The target is an EVE domain-containing protein from Sulfolobus acidocaldarius.

Target sequence: MQEDFWEAVSSLNVFGHNKERATRYIKKGDLLIFYVNKYYAKRLGGMFVGIYRVSSDWYTDTTPLFPDEKLQNKVIHTYRINIEPLLAGKCPVRDILYELSFIEDKFQFSKFLRNVPGNLRRPVPVSDAKLIEECIKKSNEV

Starting minibinder: MRIKIIVKNMIKFTKKEIKEKMKELHEKYGVKVSDYDIDGAPPKTDDDYQDAIIAILDNIAFRQ

Computed backbone of the complex, before any changes:
Amino acid sequence: MQEDFWEAVSSLNVFGHNKERATRYIKKGDLLIFYVNKYYAKRLGGMFVGIYRVSSDWYTDTTPLFPDEKLQNKVIHTYRINIEPLLAGKCPVRDILYELSFIEDKFQFSKFLRNVPGNLRRPVPVSDAKLIEECIKKSNEV
Amino acid sequence: MRIKIIVKNMIKFTKKEIKEKMKELHEKYGVKVSDYDIDGAPPKTDDDYQDAIIAILDNIAFRQ
């Protein structure tokens, strides 16, 4: 399921990537907002689920750690970075989609929710990040 | 400090499945995978195509 990676990240406080080039765009002190793709998700699909701060420099690791690596007994995400949780919750993208300026095409909104070099090079505006943070915070209110 | 959106896809398609999905998405929904640029350039690798397919499928699942 799509949320399996997010659940692993949240328990391990580690993010991983298979491409060295990603290490150029994410640095210690950066904020990471996690989104779970809705396709093949059960509970968290289409939601922003957490905000983390990058707490280390990048390192390499040869130990299978993430669900896909353990299933295949193979290191896939060789480049790793430690992260610290700032906020967790459930913000449906549907609730704030038309307010998020970094999502320039609302019809094809998932185009802007990918880990491609173009998206990683262009950071999310602070105003958009605040909207996502507020949405996640509301999900924690009973 | 920079703020980044992070997504991790847990689904892996074979090369054959990628071709089948690209055709289906174009024929059924009118969406071309080539429109999902990497950084101003169209997808080139199987990983590029899969990332685009998953994003399109997310959009479709969102509308339903």

All structures and binding outcomes here were computed, not measured.

The first variant combined Met1→Asn, Lys8→Gln and Asp58→His, which, per the model, probably left recognition of the target intact. In the binder's second helix, His58 kept a hydrogen bond to the target's Tyr35 and traded one to Ser110 for one to Asn37, so one polar group apparently stood in for another. The starting sequence remained the working design.

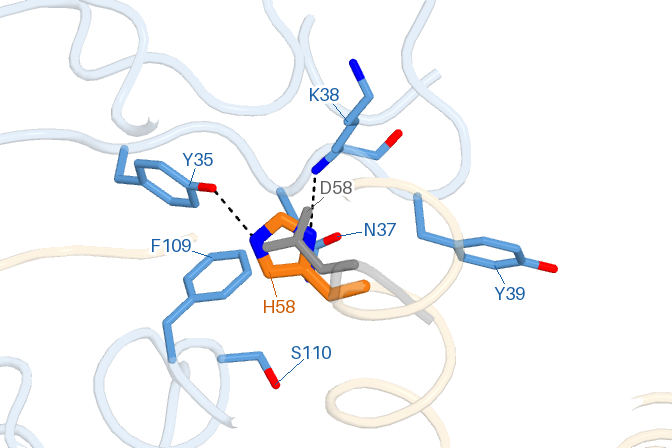
Asp58→His near the target's Tyr35, Asn37 and Ser110, with the old side chain gray, the new one orange and target residues blue. In every panel, a dashed line is a polar contact in that particular model; a bond that most other predictions lack is treated as absent in the text.

With Ile3→Leu, Ile6→Gln and Asp39→Gln, the predicted strength of binding shrank sharply. Positions 3 and 6 lie on a binder strand that pairs with the target's backbone. Leu3 lost side-chain contact with the target's Ile33, Val124 and Val126, while Gln6 put a polar amide against its greasy Phe15, Leu32 and Phe34. Either could have been costly, as could losing Asp39's salt bridge to the target's Arg121.

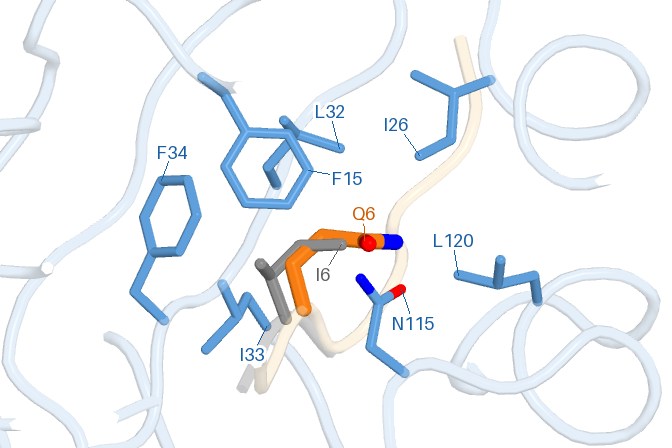
Ile6→Gln among the target's Phe15, Leu32 and Phe34.

Lys4→Ala, Asp37→Lys and Ala61→Glu did not appreciably alter predicted binding. Ala4 gave up the lysine's hydrogen bonds to the target's Tyr25 and Leu120 but preserved backbone pairing with Leu31 and Ile33, suggesting that the pairing mattered more. The binder also tolerated losing Asp37's salt bridge to the target's Lys111.

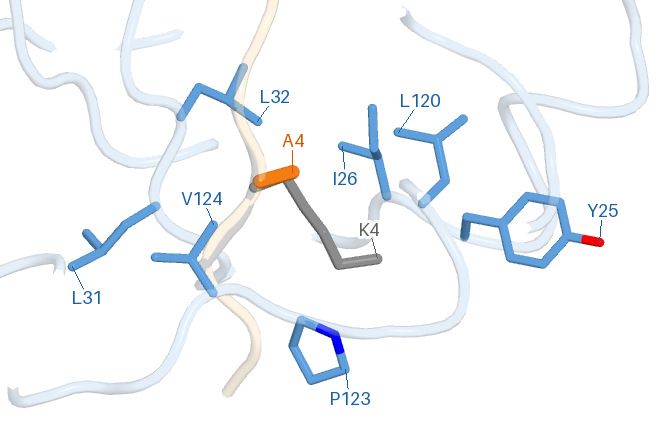
Lys4→Ala near the target's Tyr25, Leu31 and Leu120.

For the variant with Lys8→Leu, Ile54→Leu and Asn59→Asp, the interface was predicted to bind better. Just past the binder's strand, Lys8 had touched the target's Phe5 and His77, whereas Leu8 nestled among Phe5, Trp6, Val9, Phe15 and Phe34, a natural home for a nonpolar side chain. On the helix, Leu54 reached the target's Tyr40 and Asp59 added a hydrogen bond to the backbone of its Phe109. Any of these might have helped, and all three entered the working design.

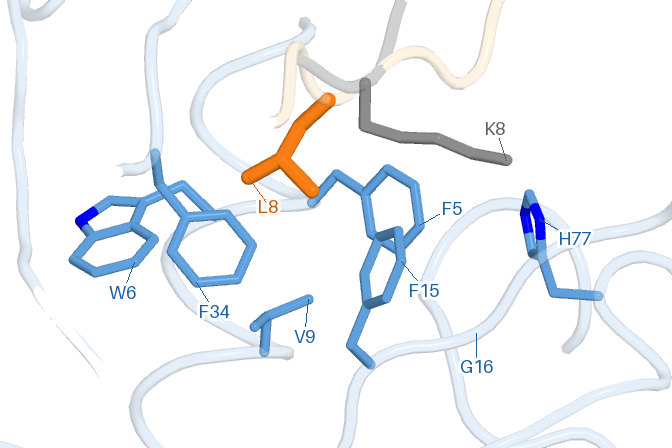
Lys8→Leu beside the target's Phe5, Trp6, Val9, Phe15 and Phe34.

Given Val7→Asp, Asn9→Gly and Asp58→Asn, the binder was expected to hold the target more strongly. Asp7, at the strand's end, retained valine's contacts and added a salt bridge to the target's Arg114. The backbone of Gly9 hydrogen-bonded to that same arginine and to Gln2, while Asn58 reproduced the aspartate's hydrogen bonds without its charge. The new bonds to Arg114 offer a plausible explanation, and all three mutations were carried forward.

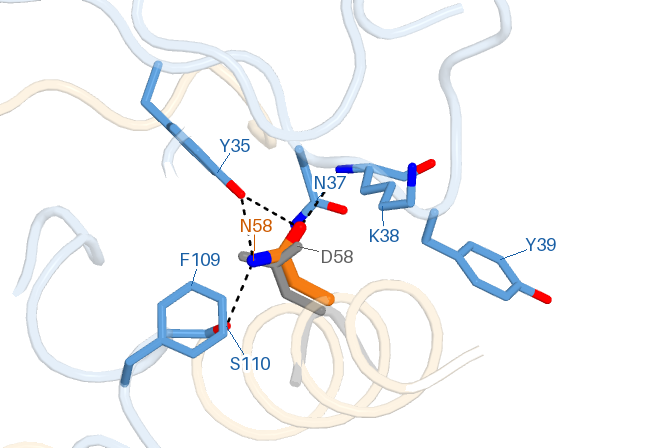
Asp58→Asn near the target's Tyr35, Lys38 and Ser110.

Per the model, Arg2→Tyr, Met10→Ala and Lys12→His probably preserved recognition. Tyr2 lost contact with the target's Pro123 but kept the strand's backbone bonds to Asp30 and Leu31. In the following binder loop, Ala10 let go of the target's Phe15 and His77, while His12 gained a hydrogen bond to its Asp68, perhaps in compensation. The working design stayed as it was.

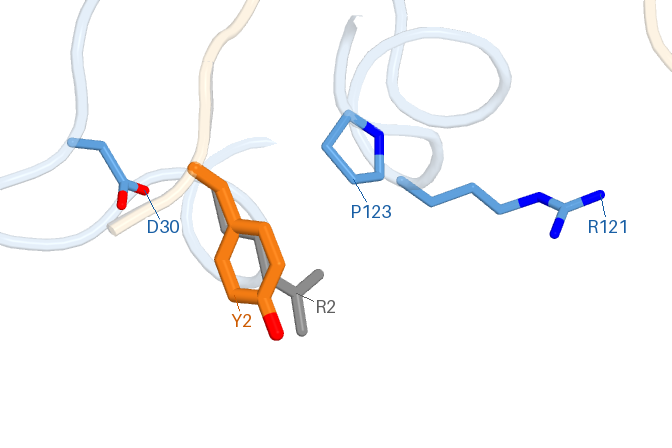
Arg2→Tyr near the target's Asp30 and Pro123.

For the Asp35→Lys and Phe62→Val variant, the computed strength of binding persisted. Binder position 35 had no lasting contact with either charge. Near the helix's end, Phe62 had lain against the target's Val93, Arg94, Leu97 and Phe109. Valine still reached Val93 and Phe109 and kept a backbone bond to Arg94, so the ring seemed dispensable, though neither mutation was kept.

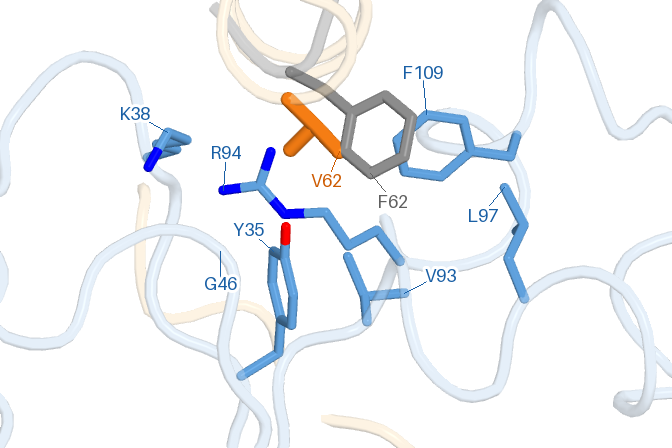
Phe62→Val near the target's Val93, Arg94, Leu97 and Phe109.

Lys12→Leu, Asp47→Thr and Asn58→Val reduced predicted binding. Valine has no polar side-chain atoms, and it forfeited Asn58's hydrogen bonds to the target's Tyr35, Ser110 and Lys38 backbone. Earlier in the helix, Thr47 lost a salt bridge to the target's Lys19. Those two losses are the likelier causes, since binder position 12 only grazed the target before and after.

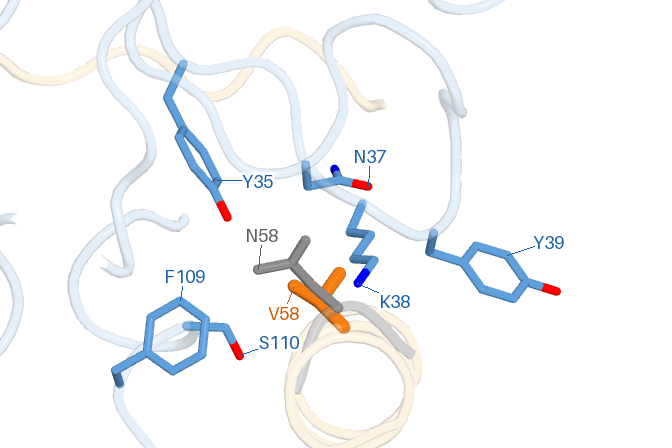
Asn58→Val near the target's Tyr35, Lys38 and Ser110.

With Gly9→Arg and Met10→Phe, the modelled interface bound far worse. Arg9 lost glycine's backbone bonds to the target's Gln2 and Arg114 and made little contact in return. Phe10 left the target's Phe5, Phe15 and His77 for Asp4, Pro67 and Asp68. This binder loop may need glycine's conformational freedom, or may lack room for two bulky side chains.

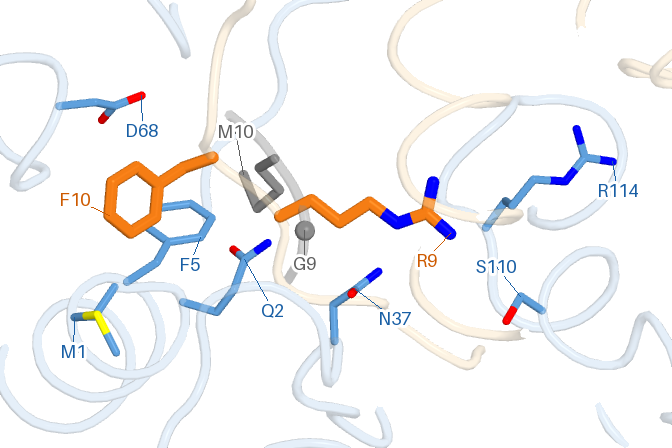
Gly9→Arg and Met10→Phe near the target's Gln2, Phe5, Asp68 and Arg114.

After Ile3→Leu, Ile6→Phe and Ile11→Val, the binder was predicted to bind much less strongly. Leu3 again lost side-chain contact with the target's Val124 and Val126. Phe6 slipped off the target's Leu32 and reached His17, Ala22, Ile26 and Leu120, while Val11 still touched its Tyr40. The ring's wider reach did not rescue the variant, perhaps because isoleucine's compact, branched shape suits this strand better.

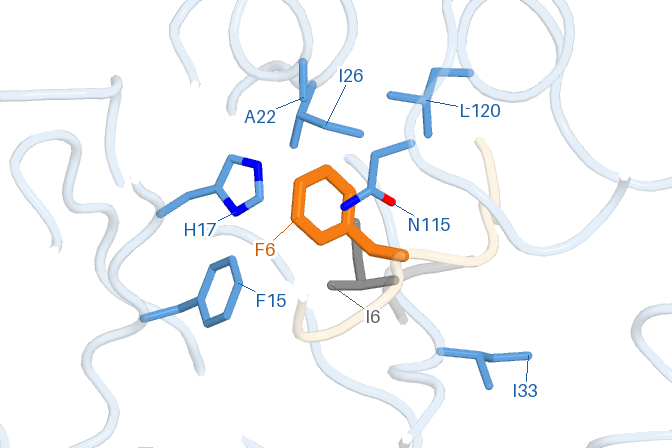
Ile6→Phe among the target's Phe15, His17, Ala22, Ile26 and Leu120.

Per the model, Met1→Phe, Ile6→Leu and Asp7→Asn probably impaired recognition severely. Phe1 rested on the target's Leu31 as methionine had, and Leu6 kept most of isoleucine's neighbors. Neutral Asn7 hydrogen-bonded to the target's Asn37 and Leu113 but lost the salt bridge to Arg114. That missing charge is one suspect; another is the loss of Ile6, common to three poor variants.

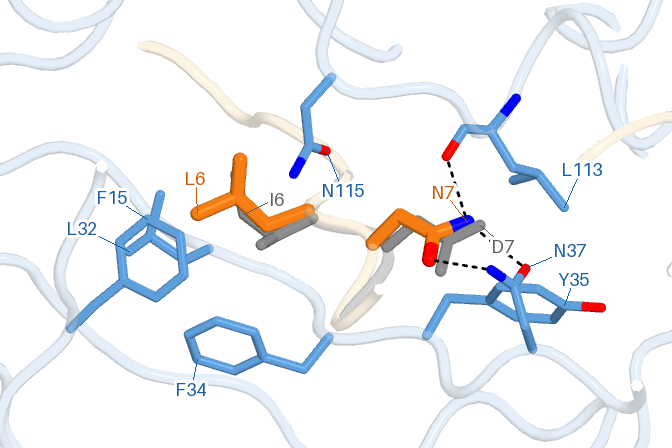
Ile6→Leu and Asp7→Asn near the target's Phe15, Leu32, Phe34, Asn37 and Leu113.

For Asp39→Ile, Asp59→Tyr and Ala61→Ser, the predicted strength of binding shrank. Asp59 had tied the binder's helix to the target's Ser110 through several hydrogen bonds, whereas the bulkier tyrosine only leaned on Phe107, which may explain the decline. Ile39 also dropped a bond to the backbone of the target's Gly118, while Ser61 stayed against its Lys38.

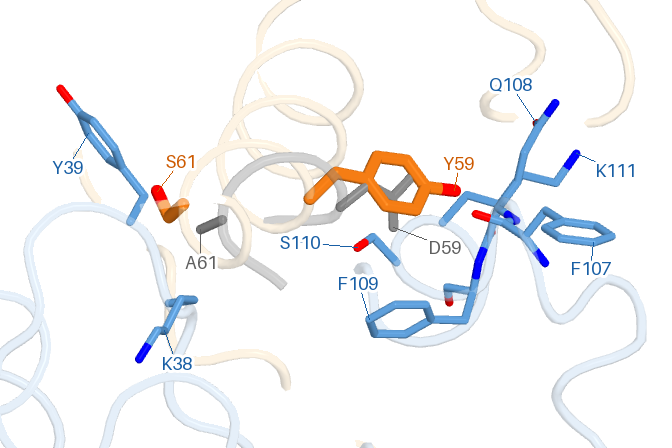
Asp59→Tyr and Ala61→Ser near the target's Lys38, Phe107 and Ser110.

Arg2→Lys and Asp39→Ala boosted predicted binding. Lys2 made the same contacts as arginine. In the loop before the second helix, Ala39 sat against the target's Gly118, giving up aspartate's hydrogen bond there and its contact with Val116. Neighboring Ile38 gained contact with the target's Arg114, but these shifts do not clearly explain the improvement. Both mutations joined the working design.

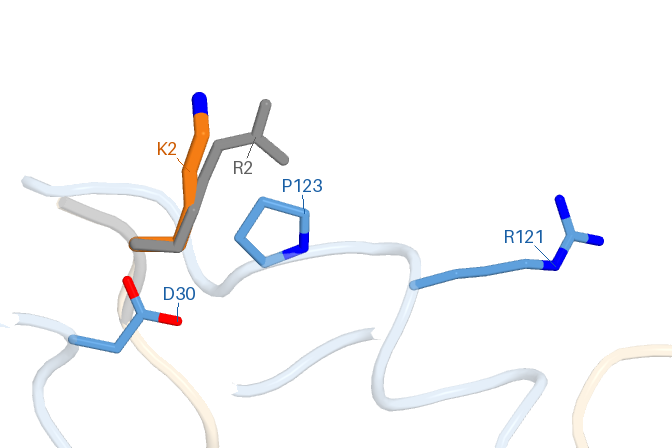
Arg2→Lys near the target's Asp30 and Pro123.

With Lys2→Arg, Tyr36→Arg and Leu54→Ile, the computed interface bound worse. Restoring Arg2 changed no contacts at that position, and Ile54 lost a backbone bond to the target's Asn37. The loop residue Tyr36 had touched the target's Gln108 and Lys111, but arginine kept only Gln108. A positive charge may be unwelcome so near that lysine, although Lys37 had been tolerated next door.

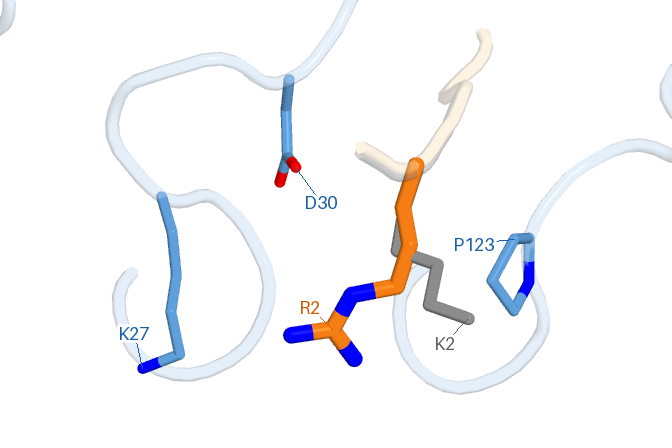
Lys2→Arg near the target's Lys27, Asp30 and Pro123.

Carrying Lys4→Ile, Ile5→Val and Gly9→Val, the binder was expected to bind less strongly. Ile4 lost lysine's side-chain hydrogen bonds, but so had the tolerated alanine. More suggestive were the shorter Val5, which no longer reached the target's Phe48 and Leu113, and Val9, which lost glycine's backbone bonds. The salt bridge from Asp7 to the target's Arg114 also disappeared.

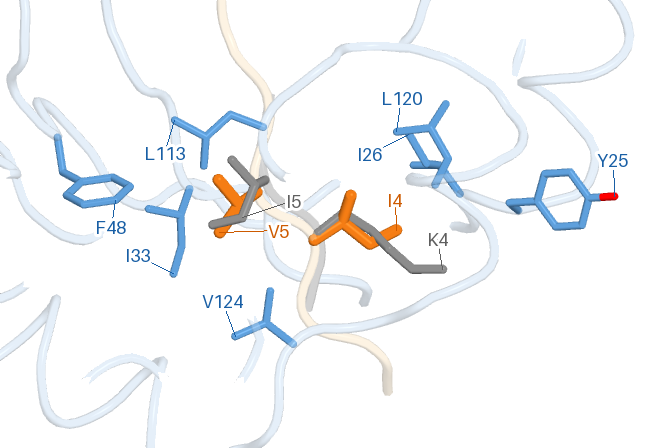
Lys4→Ile and Ile5→Val near the target's Tyr25, Ile33, Phe48, Leu113 and Leu120.

Per the model, Asn58→Glu and Phe62→Leu probably impaired recognition. Glu58 kept asparagine's hydrogen bonds and added a salt bridge to the target's Arg114, yet the binder's Asp7 lost its hold on the target's Asn37 and Leu113. The longer acid may have unsettled this shared site. Leu62 also lost the target's Val93 and Leu97, the first of which the tolerated valine had retained.

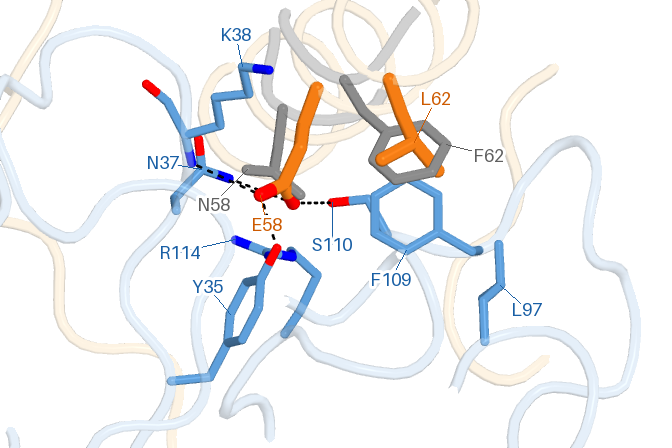
Asn58→Glu and Phe62→Leu near the target's Tyr35, Leu97, Phe109, Ser110 and Arg114.

For Lys4→Trp, Met10→Thr and Ala55→Glu, the predicted strength of binding fell steeply. Trp4 kept the strand pairing but shifted from the target's Leu120 toward Ile26 and Asp30. Thr10 made little contact, though alanine had been acceptable there. On the helix, Glu55 lost a backbone bond to the target's Ser110. Crowding at binder position 4 or 55 is a plausible cause.

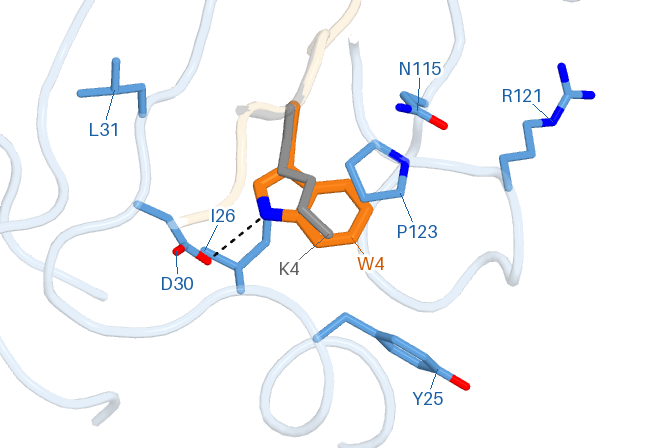
Lys4→Trp near the target's Tyr25, Ile26, Asp30 and Pro123.

The best design overall was the working design that emerged from the thirteenth variant, carrying Arg2→Lys, Val7→Asp, Lys8→Leu, Asn9→Gly, Asp39→Ala, Ile54→Leu, Asp58→Asn and Asn59→Asp. It had a confidently modelled interface and was predicted to bind far better than the start.

Final sequence: MKIKIIDLGMIKFTKKEIKEKMKELHEKYGVKVSDYDIAGAPPKTDDDYQDAILAILNDIAFRQ

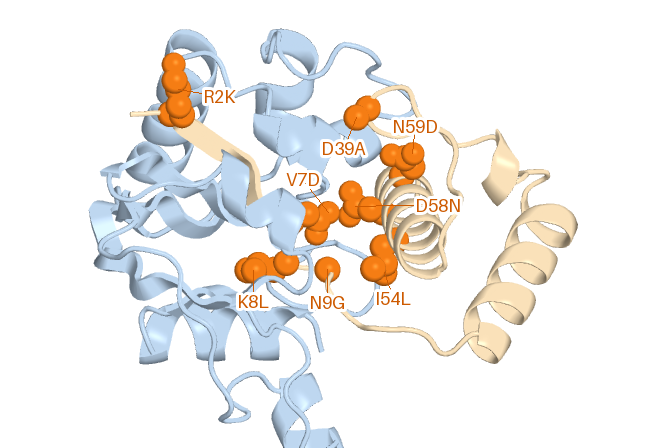
The final complex, with the target pale blue, the binder pale orange and side chains that differ from the start as orange spheres.

Because mutations always came in groups, individual preferences remain inferences. The predictions favor a binder strand paired with the target's Leu31 to Tyr35, with isoleucines at positions 3, 5 and 6 covering hydrophobic surface. Beyond these, they favor Asp7 facing the target's Arg114, a nonpolar Leu8 near its Trp6 and Phe34, and glycine at 9. On the binder's helix, they favor compact hydrogen-bonding side chains at 58 and 59 around the target's Tyr35 and Ser110, and phenylalanine or valine at 62 against its Val93 and Phe109.

The predictions argue against swapping the strand's isoleucines, even for leucine, removing the charge at 7, making 58 nonpolar, or adding bulk at 4, 9, 55 or 59. Fit appeared to matter more than extra contacts, with the backbone pairing and the bonds around the target's Arg114 and Ser110 most worth protecting.